# Nanobody replacements against a DUF3489 domain protein

A phenylalanine in a loop was the only aromatic residue of the site examined on the target, a DUF3489 domain-containing protein from Hyphomicrobiales. The binder was a 123-residue nanobody.

Target sequence: MRSVESKAERVAAAKTPVKVDEPRAERVTKQERVLTLLSRTDGASIEEMMQATDWQQHSVRGFLAGTVKRKLGFLLTSLKLDDGVRRYRIETRRAR

Starting nanobody: QVQLVETGGGLVQAGGSLRLSCVASGGTYKLAISGWFRQAPGKERDFVAGIIWIIGIAYYQDSVKGRFTISRDNAKNTVYLQMNSLKPEDTAVYYCKATLNEYGSSSGDYAVWGRGTLVTVSS

Co-folded model of the target and the binder:
């Protein structure tokens, strides 16, 4: 990457979504997808989170423990629903 | 088509405050996550603050915790960033980002970005 070209490309990207050479600023990140799923009333299963992210199960579980619970400090609860599948959900209380 | 419009940027002295607003409009949509990012000249775009829309829980980059507060107004489809105790290193173009659910979806289907608003903090 030439420093001259990268500066020009960076300036152009600062005003618009990553439409030309900025890495994928338009797309939803995998972490955002998981947080969105966990915020639903019904939450999400491990399999749903794997499908939404293309992560393996251990990566999903690592994200829940490492990022969601520890780093972000969110309370995760889980419940086994009528279909027998365990679903994880961010607690909707006034967590600050 | 959903559009995000940021307002509230400007020039402020160190130690001062600014409040940014981001209004979402257009189309049929449900907001999933809203957030603020910033890009200083010559730097990568960095995360600042986010809010999970439906449950109202906020989260922050460490460098702004205690100084910045993200909030939302459900009735106005508006996200705010209250920035207090501003420092020169907070100088950047601030971008609003939202992830959206399409009608009938709840999985965070796509993202949109605002055009940005410039915040300059002078010493």
């Amino acid at each position: 990457m030439r420093s001259v070209e990268s500066k020009a490309e960076r300036v152009a990207a600062a005003k618009t979504p990553v439409k030309v050479d900025e890495p994928r600023a338009e797309r939803v990140t995998k972490q955002e997808r998981v947080l969105t799923l966990l915020s639903r009333t019904d939450g999400a299963s491990i399999e749903e989170m794997m499908q939404a992210t293309d992560w393996q199960q251990h990566s999903v579980r690592g994200f829940l423990a490492g990022t969601v619970k520890r780093k972000l400090g969110f309370l995760l609860t889980s419940l086994k629903l009528d279909d027998g599948v365990r679903r994880y959900r961010i607690e909707t209380r006034r967590a600050r | 088509q959903v559009q995000l419009v940021e307002t509230g940027g400007g020039l402020v002295q160190a130690g001062g405050s600014l409040r940014l607003s981001c209004v979402a409009s257009g189309g049929t949509y449900k907001l999933a996550i809203s957030g603020w990012f910033r890009q200083a000249p010559g730097k990568e775009r960095d995360f600042v603050a986010g809010i999970i829309w439906i449950i109202g829980i906020a989260y922050y980059q460490d460098s702004v915790k205690g100084r910045f507060t993200i909030s939302r107004d459900n009735a106005k489809n508006t996200v705010y960033l209250q920035m207090n105790s501003l420092k020169p290193e907070d100088t950047a173009v601030y971008y609003c980002k939202a992830t959206l659910n399409e009608y009938g979806s709840s999985s965070g289907d796509y993202a949109v970005w605002g055009r940005g608003t410039l915040v300059t903090v002078s010493s």

All structures and outcomes were computed rather than measured, with each change judged from its predicted interface. Numbering runs sequentially along each chain, not by an antibody scheme. Every replacement was made in the parent, the best binder so far.

## CDR3 and CDR2 along the target helix

Design 1 made p.Asp109Asn and p.Tyr110Pro in CDR3, which weakened the predicted association relative to the parent. Both original residues had grazed target Val28, and Asp109 also Arg33. The variant had no reliable pose. Lost charge or a proline-constrained backbone might have been responsible, but such light contacts did not settle it.

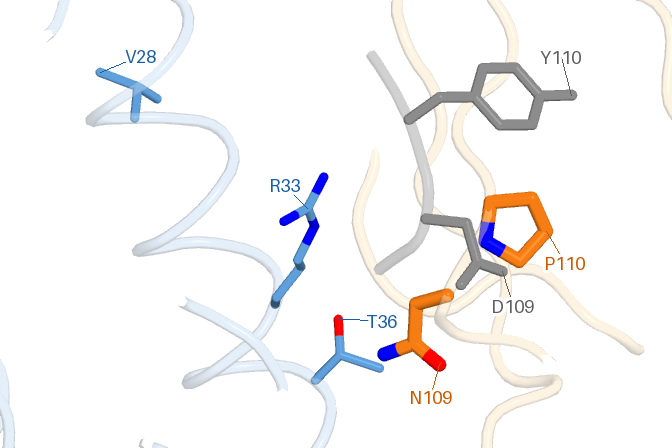
Replacements p.Asp109Asn and p.Tyr110Pro near target Val28, Arg33 and Thr36, with old side chains gray, new ones orange and target residues blue. In every panel, a dashed line is a polar contact in that particular model; the discussion ignores those that don't recur across predictions.

With p.Tyr59Ser in CDR2 and p.Ser106Asn in CDR3, design 2 was expected to bind worse than the parent. Tyr59 had rested on target Leu35, Leu72 and Phe74, while Ser106 had hydrogen-bonded to target Arg40. The new contacts were uncertain, but serine probably could not cover that hydrophobic patch as a ring did.

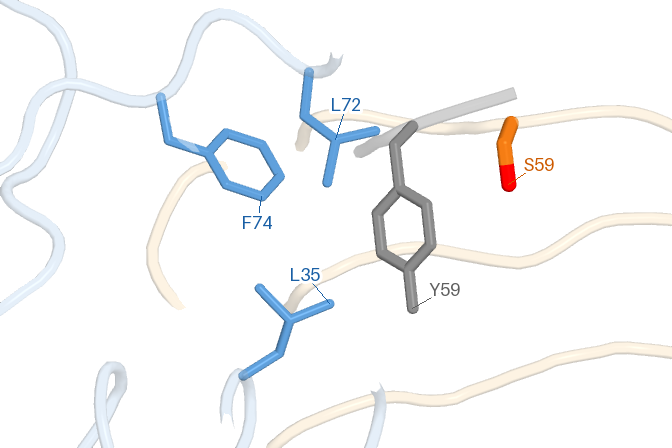
Replacement p.Tyr59Ser beside target Leu35, Leu72 and Phe74.

Carrying p.Ala58Leu in CDR2 and p.Ser107Tyr in CDR3, design 3 was impaired in modelled binding. Ala58 had brushed target Phe74, and Ser107 had skimmed target Arg33, Thr36 and Leu37. The variant could not be placed confidently, perhaps because larger side chains crowded these margins.

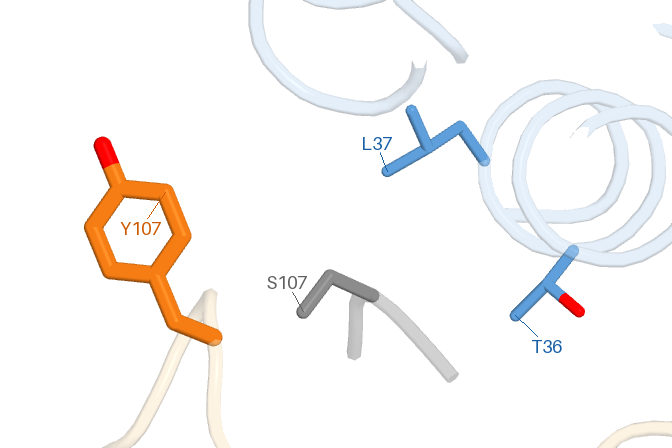
Replacement p.Ser107Tyr, laid onto the parent's pose near target Thr36 and Leu37.

## CDR1 and the patch around target Leu35 and Phe74

Swapping in p.Ile33Leu in CDR1 and p.Ile57Leu in CDR2 made design 4 a far stronger predicted binder. Like the isoleucines, Leu33 lay against target Glu32 and Leu35, and Leu57 against target Phe74. The pose shifted, however. Binder Asp109 settled onto target Val28 and binder Trp113 hydrogen-bonded to target Glu26, while binder Ser106 and Gly108 lost their bonds to target Arg40 and Arg33, respectively. Leucine branches farther from the backbone and may have fitted the same surfaces better, though neither replacement was tested alone. This became the parent.

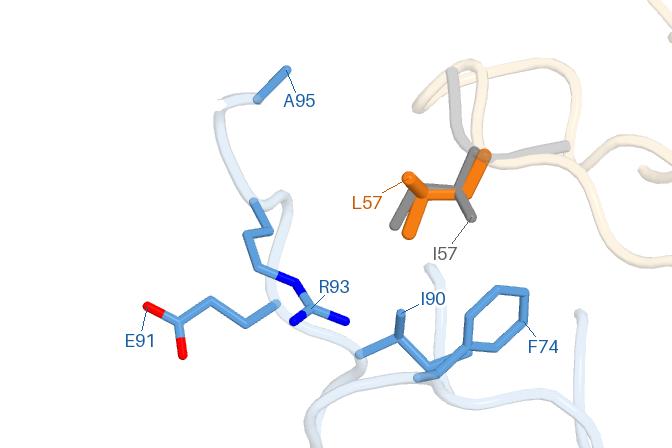
Replacement p.Ile57Leu near target Phe74, Ile90 and Glu91.

Relative to that parent, p.Ala58Leu and p.Thr99His in design 5 greatly weakened the computed association. Ala58 had lightly met target Phe74, and CDR3 Thr99 had sat against target Val28. No dependable pose emerged, and the added bulk at either position could have been the cause.

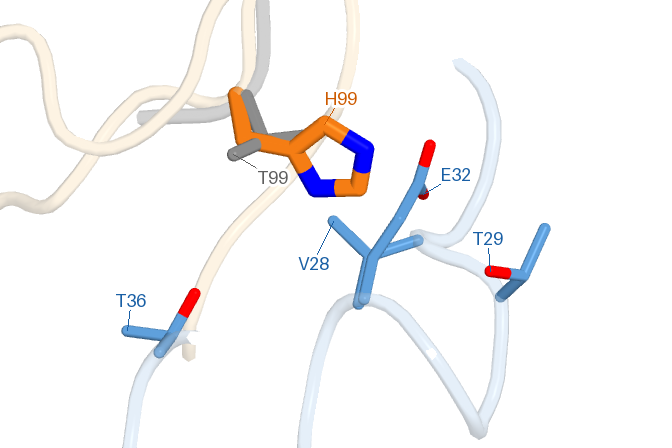
Replacement p.Thr99His, overlaid on the parent's pose by target Val28, Thr29 and Glu32.

With p.Leu33Arg and p.Tyr110Phe in place, design 6 was predicted to bind far worse. Leu33 had contacted target Glu32 and Leu35, whereas Tyr110 had only grazed target Ala25, Glu26 and Val28. Arginine could in principle pair with the glutamate, but no credible pose supported this. A long, charged chain probably suited the neighboring target leucine poorly.

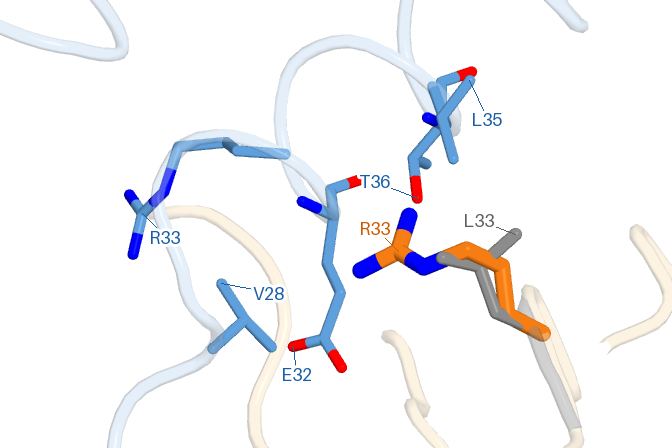
Replacement p.Leu33Arg on the parent's pose, among target Glu32, Arg33 and Leu35.

Carrying p.Leu33Gln and p.Ile52Asn, design 7 was severely impaired in predicted binding. Leu33 had covered target Glu32 and Leu35, and CDR2 Ile52 had leaned on target Phe74. The variant's placement was unresolved. Amides are costly to bury without hydrogen-bond partners, which may have mattered at both positions.

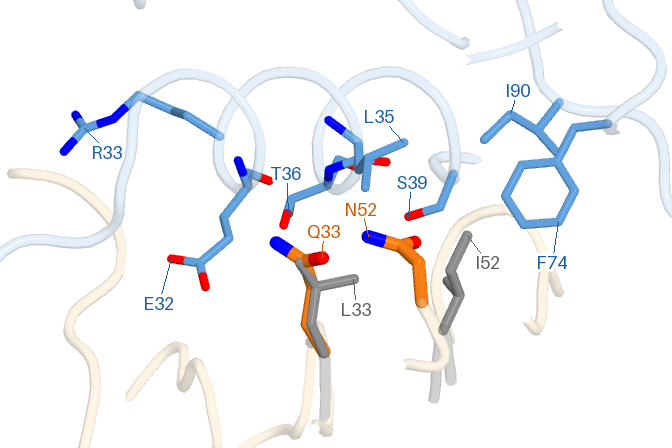
Replacements p.Leu33Gln and p.Ile52Asn on the parent's pose, with target Glu32, Leu35 and Phe74.

Swapping in p.Leu33Phe and p.Val112Ile left design 8 a much weaker modelled binder, without a trustworthy pose. CDR3 Val112 had made no steady target contact, so suspicion fell on position 33. Phenylalanine kept the hydrophobic character, but its ring may have been too large for leucine's place against target Glu32 and Leu35.

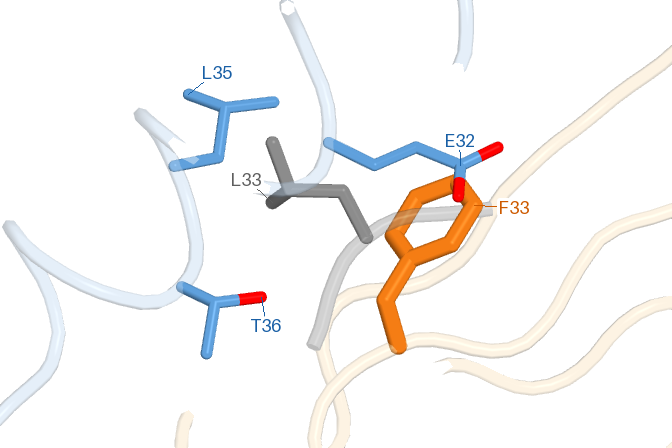
Replacement p.Leu33Phe beside target Glu32, Leu35 and Thr36.

In design 9, p.Tyr59Ile and p.Val112Leu sharply weakened the predicted association relative to the parent. Tyr59 had lain across target Leu72 and Phe74, while Val112 had lacked a stable partner. The new arrangement was uncertain, suggesting that hydrophobicity alone might not substitute for tyrosine's broad ring.

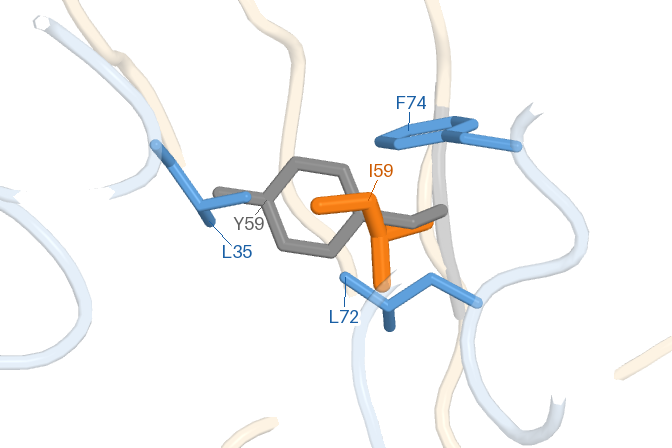
Replacement p.Tyr59Ile, laid onto the parent's pose by target Leu35, Leu72 and Phe74.

## CDR3 opposite target Val28

With p.Glu102Leu and p.Asp109Leu in CDR3, design 10 was expected to bind better. Position 102 had no steady target contact before or after. Asp109 had rested on target Val28, and Leu109 extended that packing to target Arg33 and Thr36.

As the pose shifted, binder Lys97 gained a hydrogen bond to the target Arg27 backbone, and binder Tyr110 met target Pro23. Binder Ala111 moved its backbone-to-backbone bond from target Glu26 to Arg24, and binder Trp113 lost its bond to target Glu26. Leu109's wider nonpolar contact was a plausible explanation, although the pair also removed negative charge. Both replacements were carried forward.

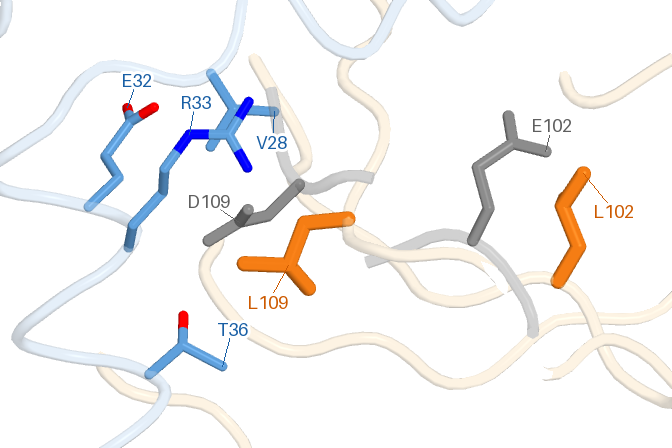
Replacements p.Asp109Leu and p.Glu102Leu, with target Val28, Arg33 and Thr36.

## The CDR2 edge and the surface around target Glu32

Carrying p.Ile55Arg and p.Leu57Gly in CDR2, design 11 was greatly impaired in computed binding against the new parent. Ile55 had contacted target Ile90 and Thr92. Arg55 instead hydrogen-bonded to the backbone of target Ser39 and Arg40 and pressed against target Arg89, a like charge. Gly57 scarcely reached target Phe74, where Leu57 had covered both it and Thr92.

In the shifted pose, binder Ala32 and Ile52 gained contact with target Thr36 and Ile90, respectively, and binder Ala111 left target Arg27. Repulsion and lost packing probably outweighed the new bonds.

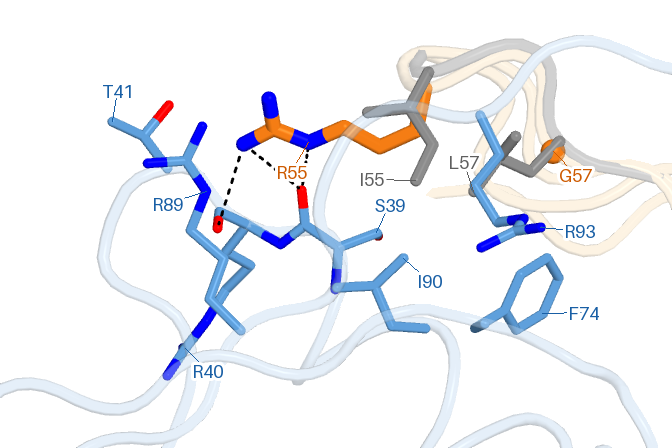
Replacements p.Ile55Arg and p.Leu57Gly near target Ser39, Arg40, Phe74 and Arg89, with the parent laid onto the new pose.

Swapping in p.Leu33Thr and p.Tyr59Ile made design 12 a far weaker predicted binder. Leu33 had met target Glu32 and Leu35, and Tyr59 had spanned target Met1, Leu35, Leu72 and Phe74. No reliable pose remained, possibly because both smaller side chains left the surface around target Leu35 underfilled.

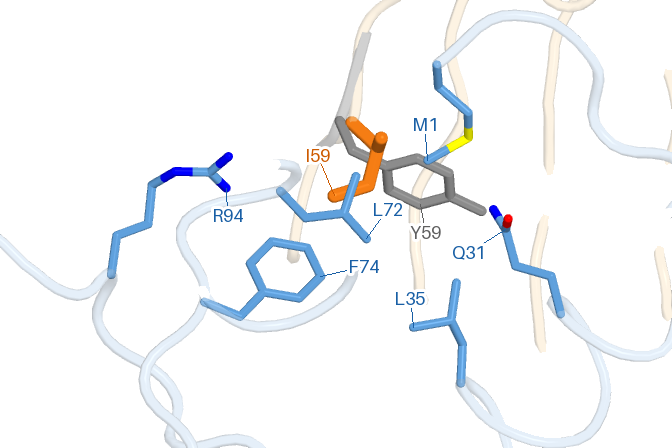
Replacement p.Tyr59Ile on the parent's pose, near target Met1, Leu35, Leu72 and Phe74.

Relative to the parent, p.Ala32Pro and p.Leu33Asn in design 13 greatly weakened the modelled association. Binder Ala32 had just reached target Thr36, next to Leu33 on target Glu32 and Leu35. The variant's contacts could not be assigned. Proline may have distorted CDR1, or asparagine may have forfeited leucine's nonpolar packing.

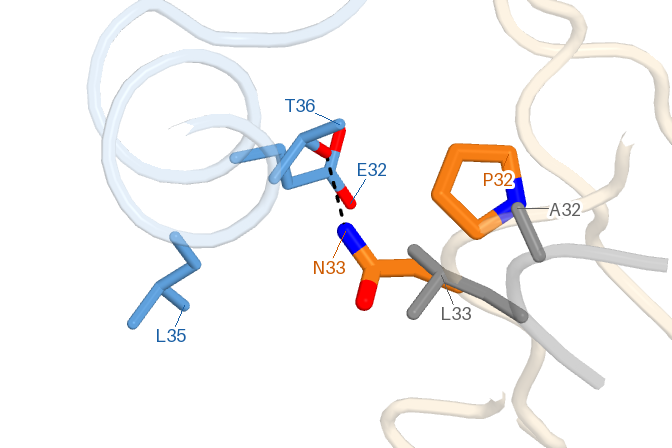
Replacements p.Leu33Asn and p.Ala32Pro by target Glu32, Leu35 and Thr36.

With p.Tyr59Thr and p.Tyr110Phe, design 14 was predicted to bind much worse, and its pose was uncertain. Tyr110 had lain along target Pro23, Arg24 and Ala25, and its replacement removed only a hydroxyl. Position 59 lost the whole ring that had covered target Met1, Leu35, Leu72 and Phe74, which seemed the likelier cause.

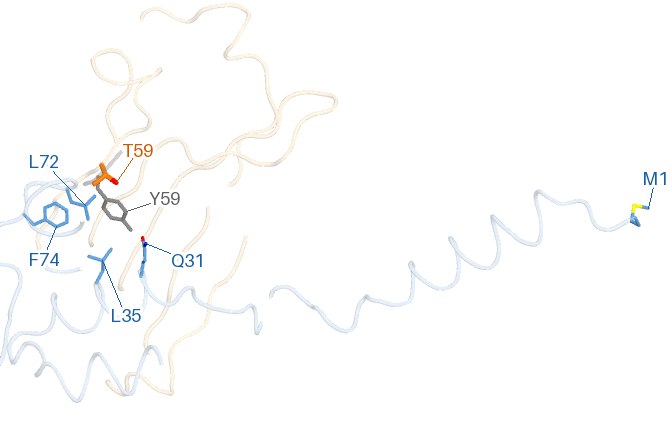
Replacement p.Tyr59Thr among target Met1, Leu35, Leu72 and Phe74.

Carrying p.Ile52Trp and p.Lys97Leu, design 15 was heavily impaired in expected binding. Ile52 had contacted target Phe74, while CDR3 Lys97 had formed a salt bridge with target Glu32 and a hydrogen bond to the target Arg27 backbone. A leucine side chain could supply neither bond, and tryptophan may have crowded the patch. No convincing pose was found.

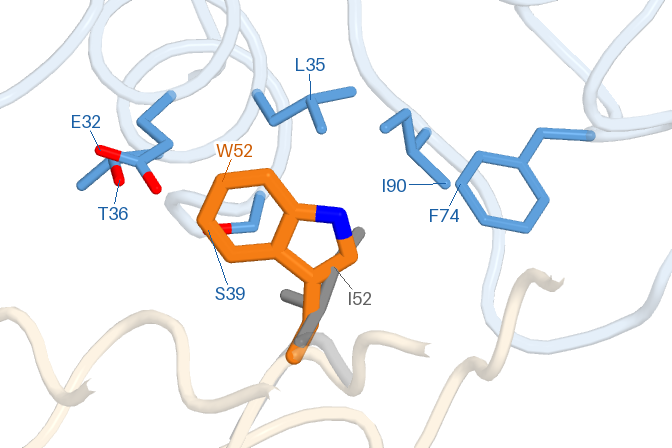
Replacement p.Ile52Trp, overlaid on the parent's pose near target Leu35, Phe74 and Ile90.

Swapping in p.Leu33Asn and p.Ala111Tyr left design 16 a far weaker computed binder, with no settled placement. Asparagine again replaced the leucine facing target Glu32 and Leu35. CDR3 Ala111 had nestled against target Arg27 and Val28 while pairing backbones with target Arg24, a close approach that tyrosine might have obstructed.

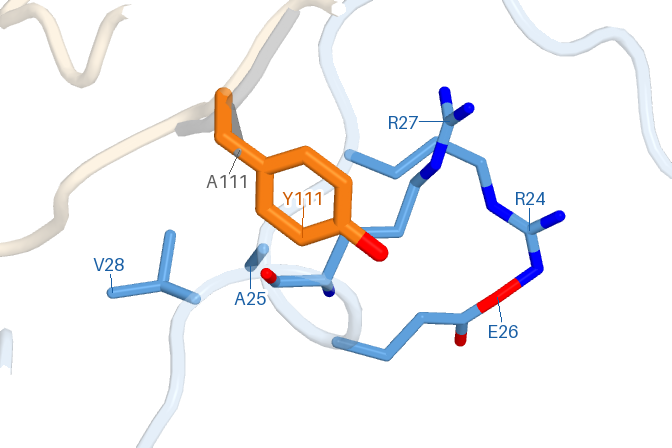
Replacement p.Ala111Tyr on the parent's pose, alongside target Arg24, Arg27 and Val28.

In design 17, p.Ile52Trp and p.Lys97Trp greatly weakened the predicted association relative to the parent. Bulky rings replaced the isoleucine on target Phe74 and the lysine bonded to target Glu32 and Arg27, and the pose became unreliable. Losing the salt bridge could explain both Lys97 variants, but so could the p.Ile52Trp they shared.

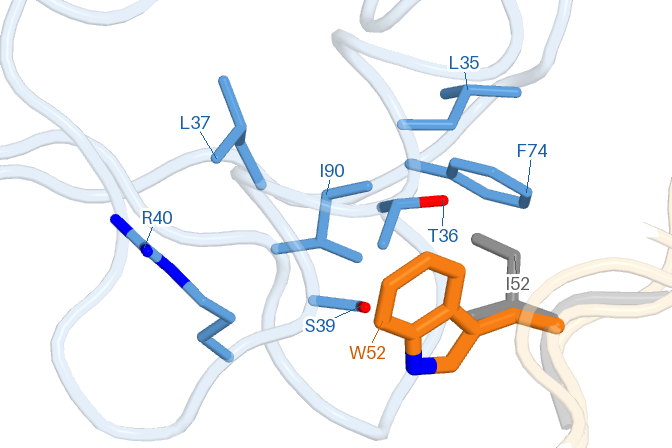
Replacement p.Ile52Trp, laid onto the parent's pose by target Thr36, Ser39 and Phe74.

With p.Ile54Ser and p.Ile55Leu in CDR2, design 18 was expected to bind better. Ile54 had held no steady contact, whereas Ser54 brushed target Ser39. Leu55 kept isoleucine's contact with target Ile90 and exchanged target Thr92 for Ser39. A small polar residue may have suited the rim, or leucine may have fitted better beside it. Both were kept.

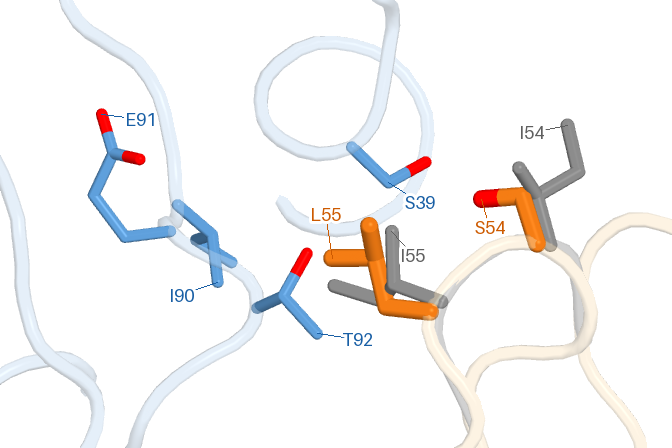
Replacements p.Ile55Leu and p.Ile54Ser near target Ser39, Ile90 and Thr92.

## The whole interface

Design 18 was the best overall, with a confidently modelled interface and far better predicted binding than the start. It carried p.Ile33Leu, p.Ile54Ser, p.Ile55Leu, p.Ile57Leu, p.Glu102Leu and p.Asp109Leu.

Final nanobody: QVQLVETGGGLVQAGGSLRLSCVASGGTYKLALSGWFRQAPGKERDFVAGIIWSLGLAYYQDSVKGRFTISRDNAKNTVYLQMNSLKPEDTAVYYCKATLNLYGSSSGLYAVWGRGTLVTVSS

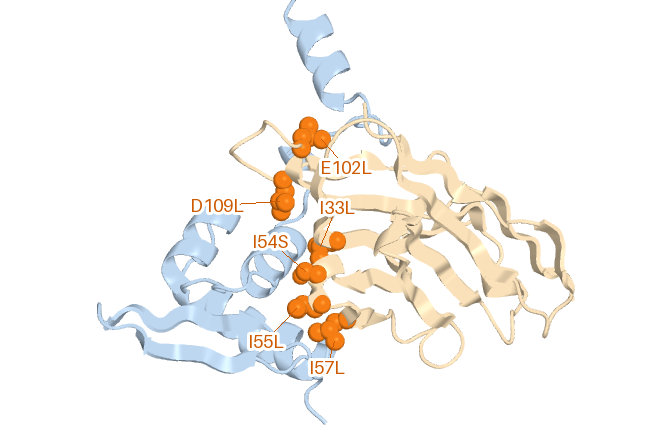
The final complex, with the target pale blue, the binder pale orange and side chains that differ from the start as orange spheres.

The predictions favored medium-sized aliphatic side chains on the binder: Leu33 against target Glu32 and Leu35, Ile52 and Leu57 on target Phe74, Leu55 on target Ser39 and Ile90, and Leu109 on target Val28 and Thr36. They also favored keeping the binder's aromatic Tyr59 over target Leu35, Leu72 and Phe74, its positive Lys97 opposite target Glu32, and its Tyr110 and small Ala111 along target Pro23 to Arg27.

They disfavored polar, charged or aromatic residues at binder position 33, loss of the ring at 59, arginine at 55 with glycine at 57, and added bulk at 52, 58, 99 or 111. Because replacements always came in pairs, each single-position preference remained an inference.